# Nanobody variants against the sulfurtransferase TusE homolog

Target, the sulfurtransferase TusE homolog from Haemophilus influenzae: MLNINGIEVETDKDGYLLHSQQWNEDAARAIAQLESIELTDAHWEVIYFVRDFYQEYNTSPAIRMLVKAMAEKLGADKGNSRYLQHLFPEGPAKQATKLAGLPKPAKCL

Starting nanobody, numbered sequentially along its chain: QLQLVESGGGLVQAGGSMRLSCAASRNIVSAIMGWHRQAPGKQRELVAKIEYGEPIYADSVKGRFTISRDNTKNTVYLQMNSLKVEDTAVYYCAAFSVLHQEWYWGQGTQVTVSS

Here is the predicted structure of the unmutated complex.
């Protein structure tokens, strides 16, 4: 459960929003506090990149696809693992997806 | 394909109020969403935007115009108060895709302020 402006918003046990349409920038800030991330413009750029990706392709990008798509669209200085790991230390694809209010990725075995 | 459709424009007397609406064809919580306007013979200029959730206004409209967003209706609003003749323009809704590094534009709606 996240408390956003006095309204509780449902999350799963791992902190993913259950209803992605409830997402707004305040939800992202609340999740960032739980993830120990201080959001900067660089973080917002990736968050919105991932949201735009999801709306077009109906899936969250895995790390390899995120790196590739960001390199193609934003340049190699941002589309690389070192840049993304610096912004999202606990896992760029995981943390960016959670901050973007998108569904938890399906498990791969 | 994302489509933006403006409505609410028309003729209004100076000092009056008008609300513009921009309906999106799908869920649109973009990095930047907002309103631009173009008066005859002038370049298109920013009026108001929501950038990363933060409202930002051109100096010429600050205090008179209010931008807002209703995500449940996929709609962005521009409330225009204390209208002046110089506010006469075609008003365009715009959204920026970070993924494509592109602006998407509506068709525009005419606002005419008479003295």
């Amino acid at each position: 459960m996240l408390n956003i402006n006095g309204i509780e918003v449902e999350t799963d046990k791992d902190g993913y929003l259950l209803h992605s349409q409830q997402w707004n920038e305040d939800a992202a800030r609340a999740i960032a506090q739980l993830e120990s991330i201080e959001l900067t413009d660089a973080h917002w750029e990736v968050i919105y990149f991932v949201r735009d990706f999801y709306q077009e392709y109906n899936t969250s990008p895995a790390i390899r696809m995120l790196v590739k798509a960001m390199a193609e669209k934003l340049g190699a200085d941002k589309g690389n693992s070192r840049y993304l790991q610096h912004l999202f230390p606990e896992g760029p694809a995981k943390q960016a997806t959670k901050l973007a209010g998108l569904p938890k990725p399906a498990k791969c075995l | 394909q994302l489509q933006l459709v403006e409505s609410g424009g028309g003729l209004v007397q100076a000092g009056g109020s008008m609300r513009l609406s921009c309906a999106a064809s799908r869920n649109i919580v973009s990095a930047i969403m907002g309103w631009h306007r173009q008066a005859p013979g002038k370049q298109r200029e920013l009026v108001a935007k929501i950038e990363y959730g933060e409202p930002i206004y051109a100096d010429s409209v600050k205090g008179r115009f209010t931008i807002s967003r209703d995500n449940t209706k996929n709609t962005v609003y521009l409330q225009m108060n204390s209208l002046k003749v110089e506010d006469t323009a075609v008003y365009y809704c715009a959204a920026f895709s970070v993924l494509h590094q592109e602006w998407y534009w509506g068709q525009g709606t005419q606002v005419t302020v008479s003295s």

All structures here were modelled, so every effect on binding is a prediction rather than a measurement.

1. N27→H with V98→R was predicted to weaken binding, so the starting nanobody remained the template, meaning the best design so far. In CDR3, R98 kept valine's contacts with target Y48, F49 and D52 and added a salt bridge to E45. However, hydrogen bonds from binder positions 27 (CDR1) and 100 (CDR3) to target Q55 and E56 disappeared, perhaps outweighing that gain.

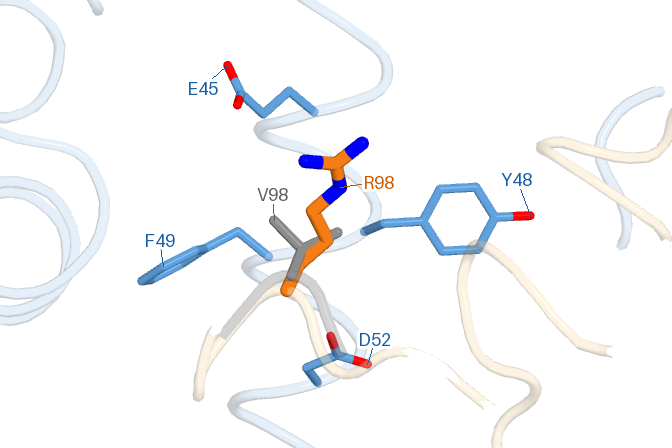
V98→R near target E45, Y48, F49 and D52, with the old side chain gray, the new one orange and target residues blue. Each close-up shows one of several predicted models, with close polar atoms joined by dashes; the text goes by what most predictions agree on, which may be fewer bonds.

2. I28→V, V29→I, S97→L and L99→F decreased predicted affinity and were dropped. In CDR1, I29 extended from target W23 to N24, while in CDR3, F99 added target Y57 and K73 to leucine's contacts. Binder V28 and L97 made little or no contact, and A31 left target Y48. These contacts did not clearly explain the decrease.

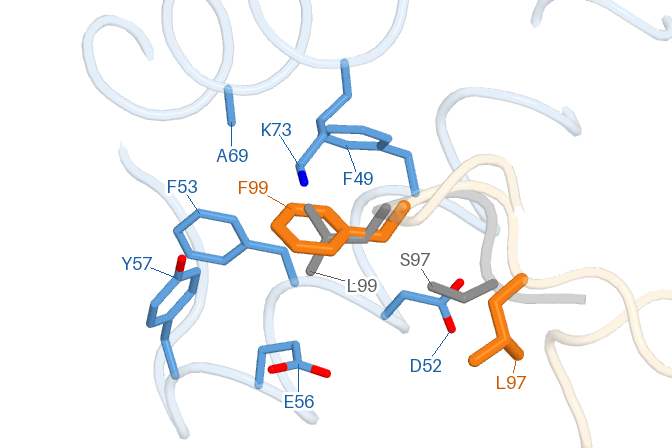
L99→F and S97→L with target F49, D52, F53, E56, Y57 and K73.

3. Y52→H, G53→K, V98→M and L99→W were together predicted to be strongly deleterious, leaving the template unchanged. In CDR2, H52 and K53 formed polar contacts with target D41, but the loop lost its packing against Y48 and backbone hydrogen bond to E25. Binder W99 reached as far as target A69 but lacked leucine's backbone hydrogen bond to D52. Broader contact may have been a poor exchange for these anchors.

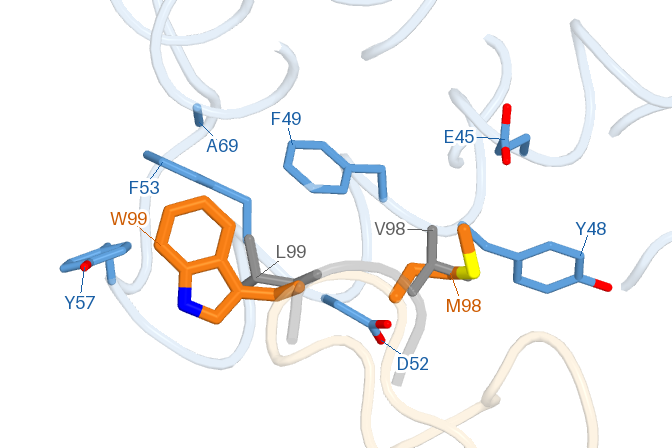
L99→W and V98→M with target E45, Y48, F49, D52, F53, Y57 and A69.

4. Predicted affinity fell with V29→D and G53→K, and neither was kept. They formed salt bridges with target R51 and D41, respectively, but backbone hydrogen bonds to target E25 and Q55 vanished, as did some hydrophobic packing. Glycine permits backbone shapes that lysine disfavors, which might explain the loss at E25.

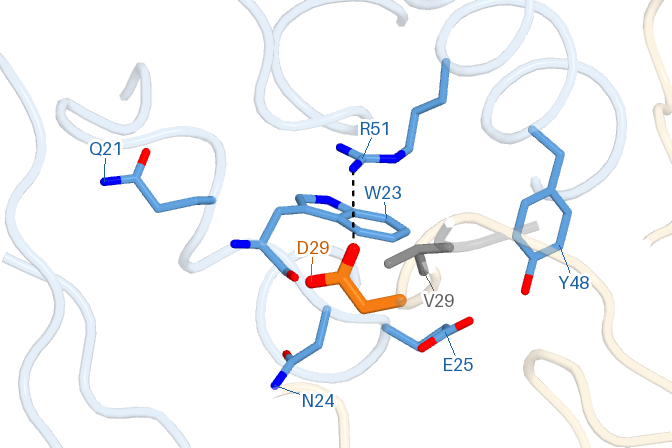
V29→D with target W23, N24, Y48 and R51.

5. S30→M, A31→F, Y52→W and G53→Y were predicted to weaken binding greatly and were discarded. The variant could not be placed reliably on the target, so its contacts were unknown. Four larger side chains in CDR1 and CDR2 may have crowded the surface around target E25, W44 and Y48, where the original residues sat.

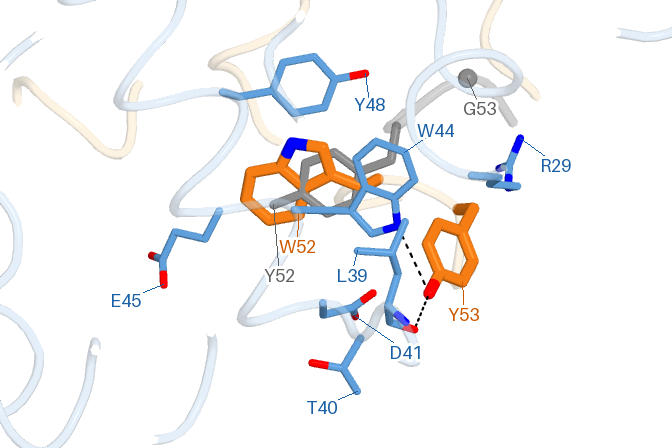
Y52→W and G53→Y with target R29, D41, W44 and Y48.

6. The combination of V29→I, S97→L, H100→F and Q101→G was predicted to be deleterious and was set aside. Binder I29 again reached target N24, and L97 only grazed D52. In CDR3, F100 still lay against target E56 but could not hydrogen-bond to it, and G101 lost glutamine's contact with target L74. Removing these polar side chains plausibly contributed.

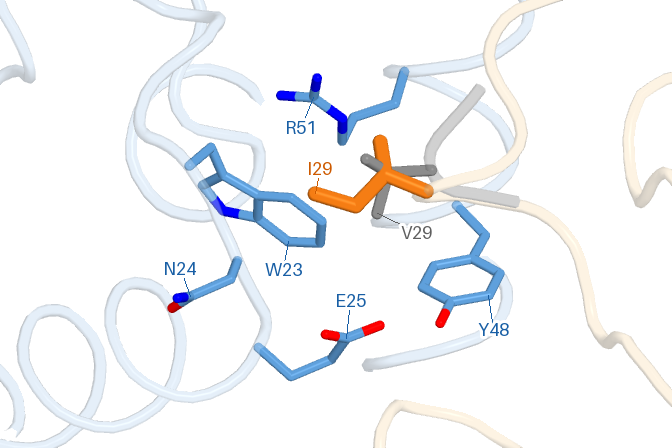
V29→I with target W23, N24, E25, Y48 and R51.

7. N27→H, S30→M, Y52→N and V98→Y lowered predicted affinity, so the template stood. Binder H27 gained a hydrogen bond to target Q21, Y98 added contact with target E45, and M30 stayed peripheral. Binder N52 still met target W44 and Y48, though a small amide may suit those rings poorly. The contacts offered no clear cause.

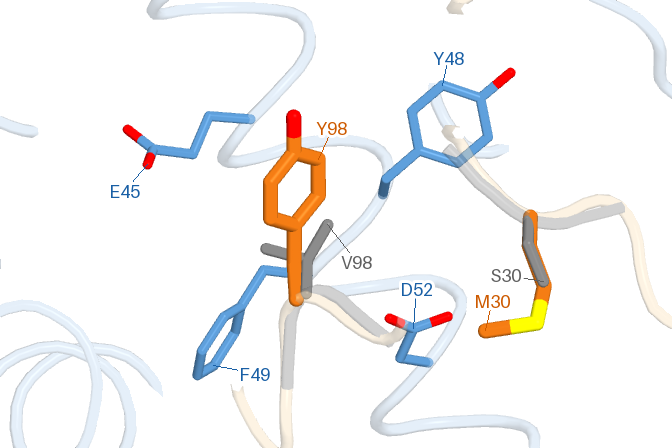
V98→Y and S30→M with target E45, Y48, F49 and D52.

8. A31→F with Y52→M was predicted to weaken binding and was not retained. Binder F31 lay against target D52 instead of Y48, while M52 traded packing against target Y48 for backbone hydrogen bonds and contact with D41. Binder G53 and V98 lost their backbone hydrogen bonds to target E25 and D52, suggesting that the loops had shifted.

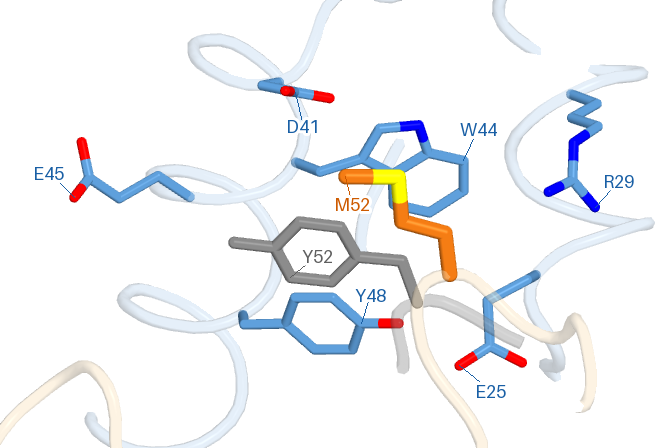
Y52→M with target R29, D41, W44 and Y48.

9. Y52→I with S97→K was predicted to strengthen binding, and this variant became the template. Binder I52 preserved the packing against target W44 and Y48. In CDR3, serine had only brushed target D52, whereas the longer, positive lysine lay against it and formed a salt bridge. That pairing was the likelier source of the gain, although neither change was tested alone.

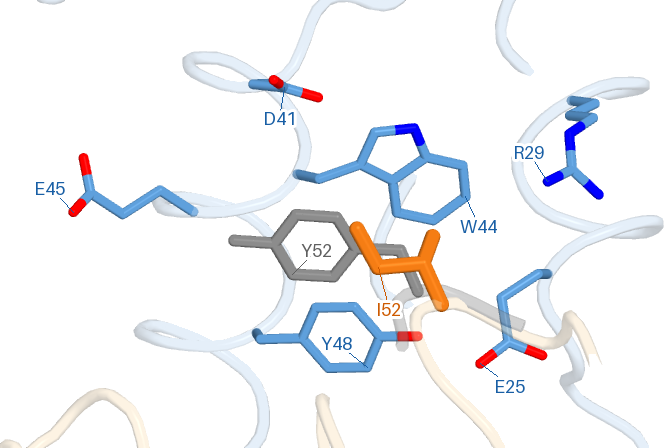
Y52→I with target D41, W44, E45 and Y48.

10. V29→I, I52→Y, L99→F and W103→E decreased predicted affinity relative to the new template and were dropped. Binder I29, Y52 and F99 each reached more target residues, but A31 lost target Y48 and N71 lost its hydrogen bond to the backbone of target W23. Binder position 103 made no lasting contact before or after, so any harm from glutamate was presumably indirect, through CDR3 shape or overall charge.

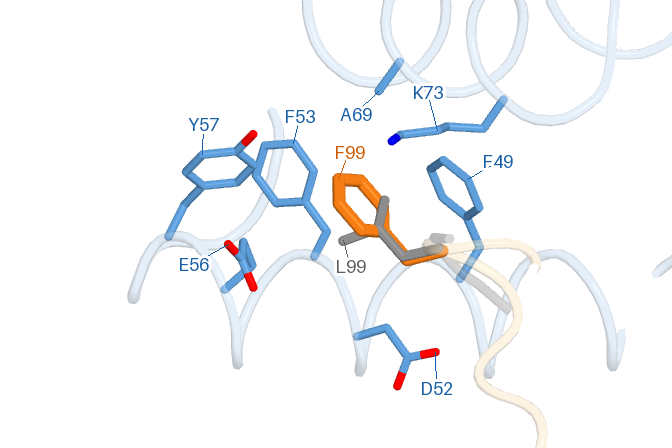
L99→F with target F49, D52, F53, E56, Y57 and K73.

11. V29→I, S30→P, I52→Y and L99→F increased predicted affinity, and all four entered the template. Binder Y52 added contact with target D41 and F99 with target Y57 and K73, although K97 lost its salt bridge. This variant differed from the previous one only in having P30 and keeping W103, so one or both mattered. Proline scarcely met target Y48 but may have steadied CDR1.

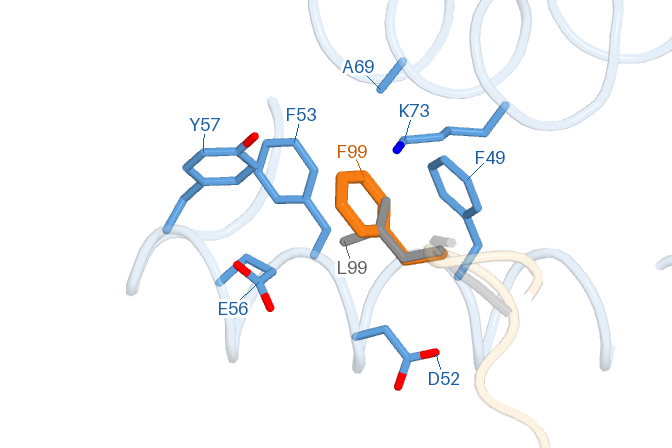
L99→F beside target F49, F53, Y57, A69 and K73.

12. I28→V with K97→R was predicted to be beneficial, and both were carried forward. Binder V28 touched target Q55 as isoleucine had. Where lysine had merely rested against target D52, R97 formed salt bridges with both D52 and E56 and a hydrogen bond to Q55. Arginine's broad guanidinium group can engage several partners at once, which probably explained the gain.

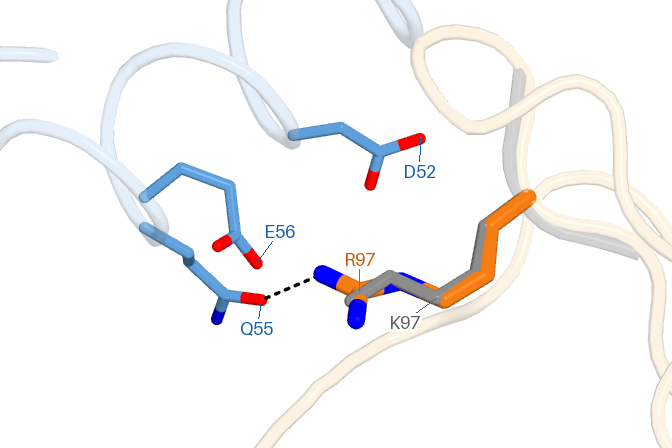
K97→R with target D52, Q55 and E56.

13. The reversions P30→S and F99→L were predicted to weaken binding and were not adopted. Binder L99 no longer reached target Y57 and K73, while S30, like proline, hardly touched target Y48. Binder R26 and R97 also lost their salt bridges to target E56, so the ring, the proline or both may have helped position their neighbours.

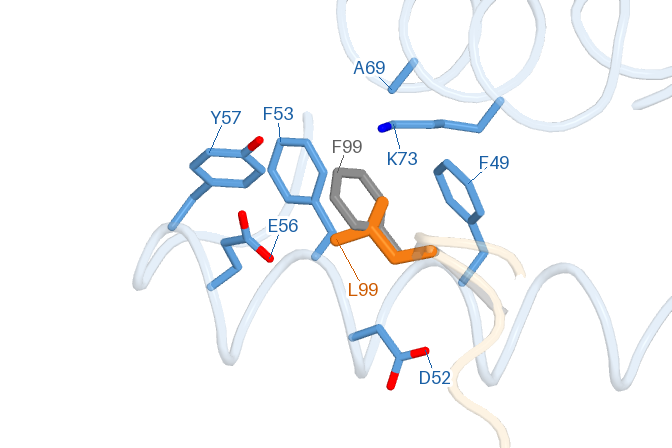
F99→L with target F49, F53, E56, Y57 and K73.

14. With V28→I, P30→S, R97→E and F99→L, predicted affinity decreased sharply, and the template was kept. Beyond the two reversions just tried, binder I28 lost contact with target Q55, and E97 put a negative charge beside target D52 and E56. Repulsion in place of salt bridges was the most plausible reason for the steeper fall.

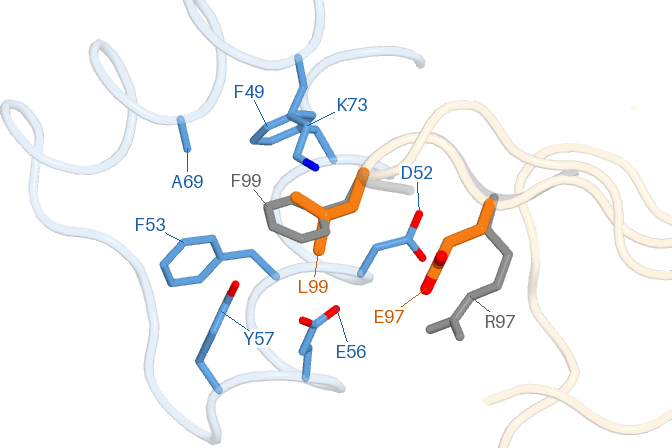
F99→L and R97→E with target F49, D52, F53, E56 and Y57.

15. V28→L with I29→V was predicted to be roughly neutral, and the template stayed. Binder L28 only skimmed target Q55, V29 no longer lay against target W23, and N27 lost its backbone hydrogen bond to Q55. This part of CDR1 seemed to tolerate exchanges among aliphatic side chains.

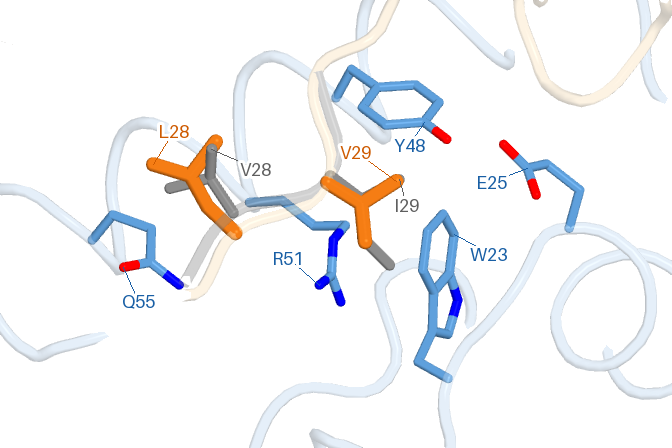
I29→V and V28→L with target W23, E25, Y48 and Q55.

The best design was variant 12, which carried I28→V, V29→I, S30→P, S97→R and L99→F relative to the start. Its interface was modelled with confidence, and it was predicted to bind far more strongly than the starting nanobody.

Final sequence: QLQLVESGGGLVQAGGSMRLSCAASRNVIPAIMGWHRQAPGKQRELVAKIEYGEPIYADSVKGRFTISRDNTKNTVYLQMNSLKVEDTAVYYCAAFRVFHQEWYWGQGTQVTVSS

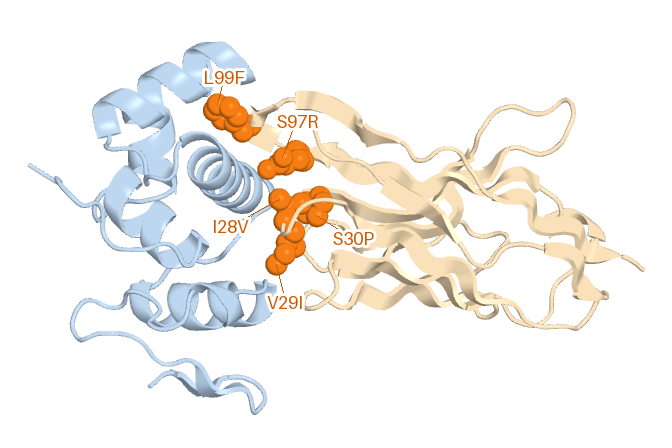
The final complex, with the target pale blue, the binder pale orange and side chains that differ from the start as orange spheres.

Because changes always came in groups, the preferences at single positions remained inferences. The predictions favored a positive side chain at binder position 97, especially arginine, facing target D52 and E56. At binder 99 they favored phenylalanine against target F49, F53 and Y57, though only in designs that also had P30. Around these, the best design kept V98 against target Y48 and F49, H100 bonded to target E56, and Q101 against target L74.

In the binder's other loops, the predictions favored tyrosine or isoleucine at 52 against target W44 and Y48, alanine at 31, glycine at 53, and aliphatic residues at 28 and 29. They disfavored variants with an acid at 29, 97 or 103, bulk at 31 or 53, or larger residues at 98. Extra contacts and salt bridges generally did not raise predicted affinity when backbone hydrogen bonds to target E25 or D52 were lost.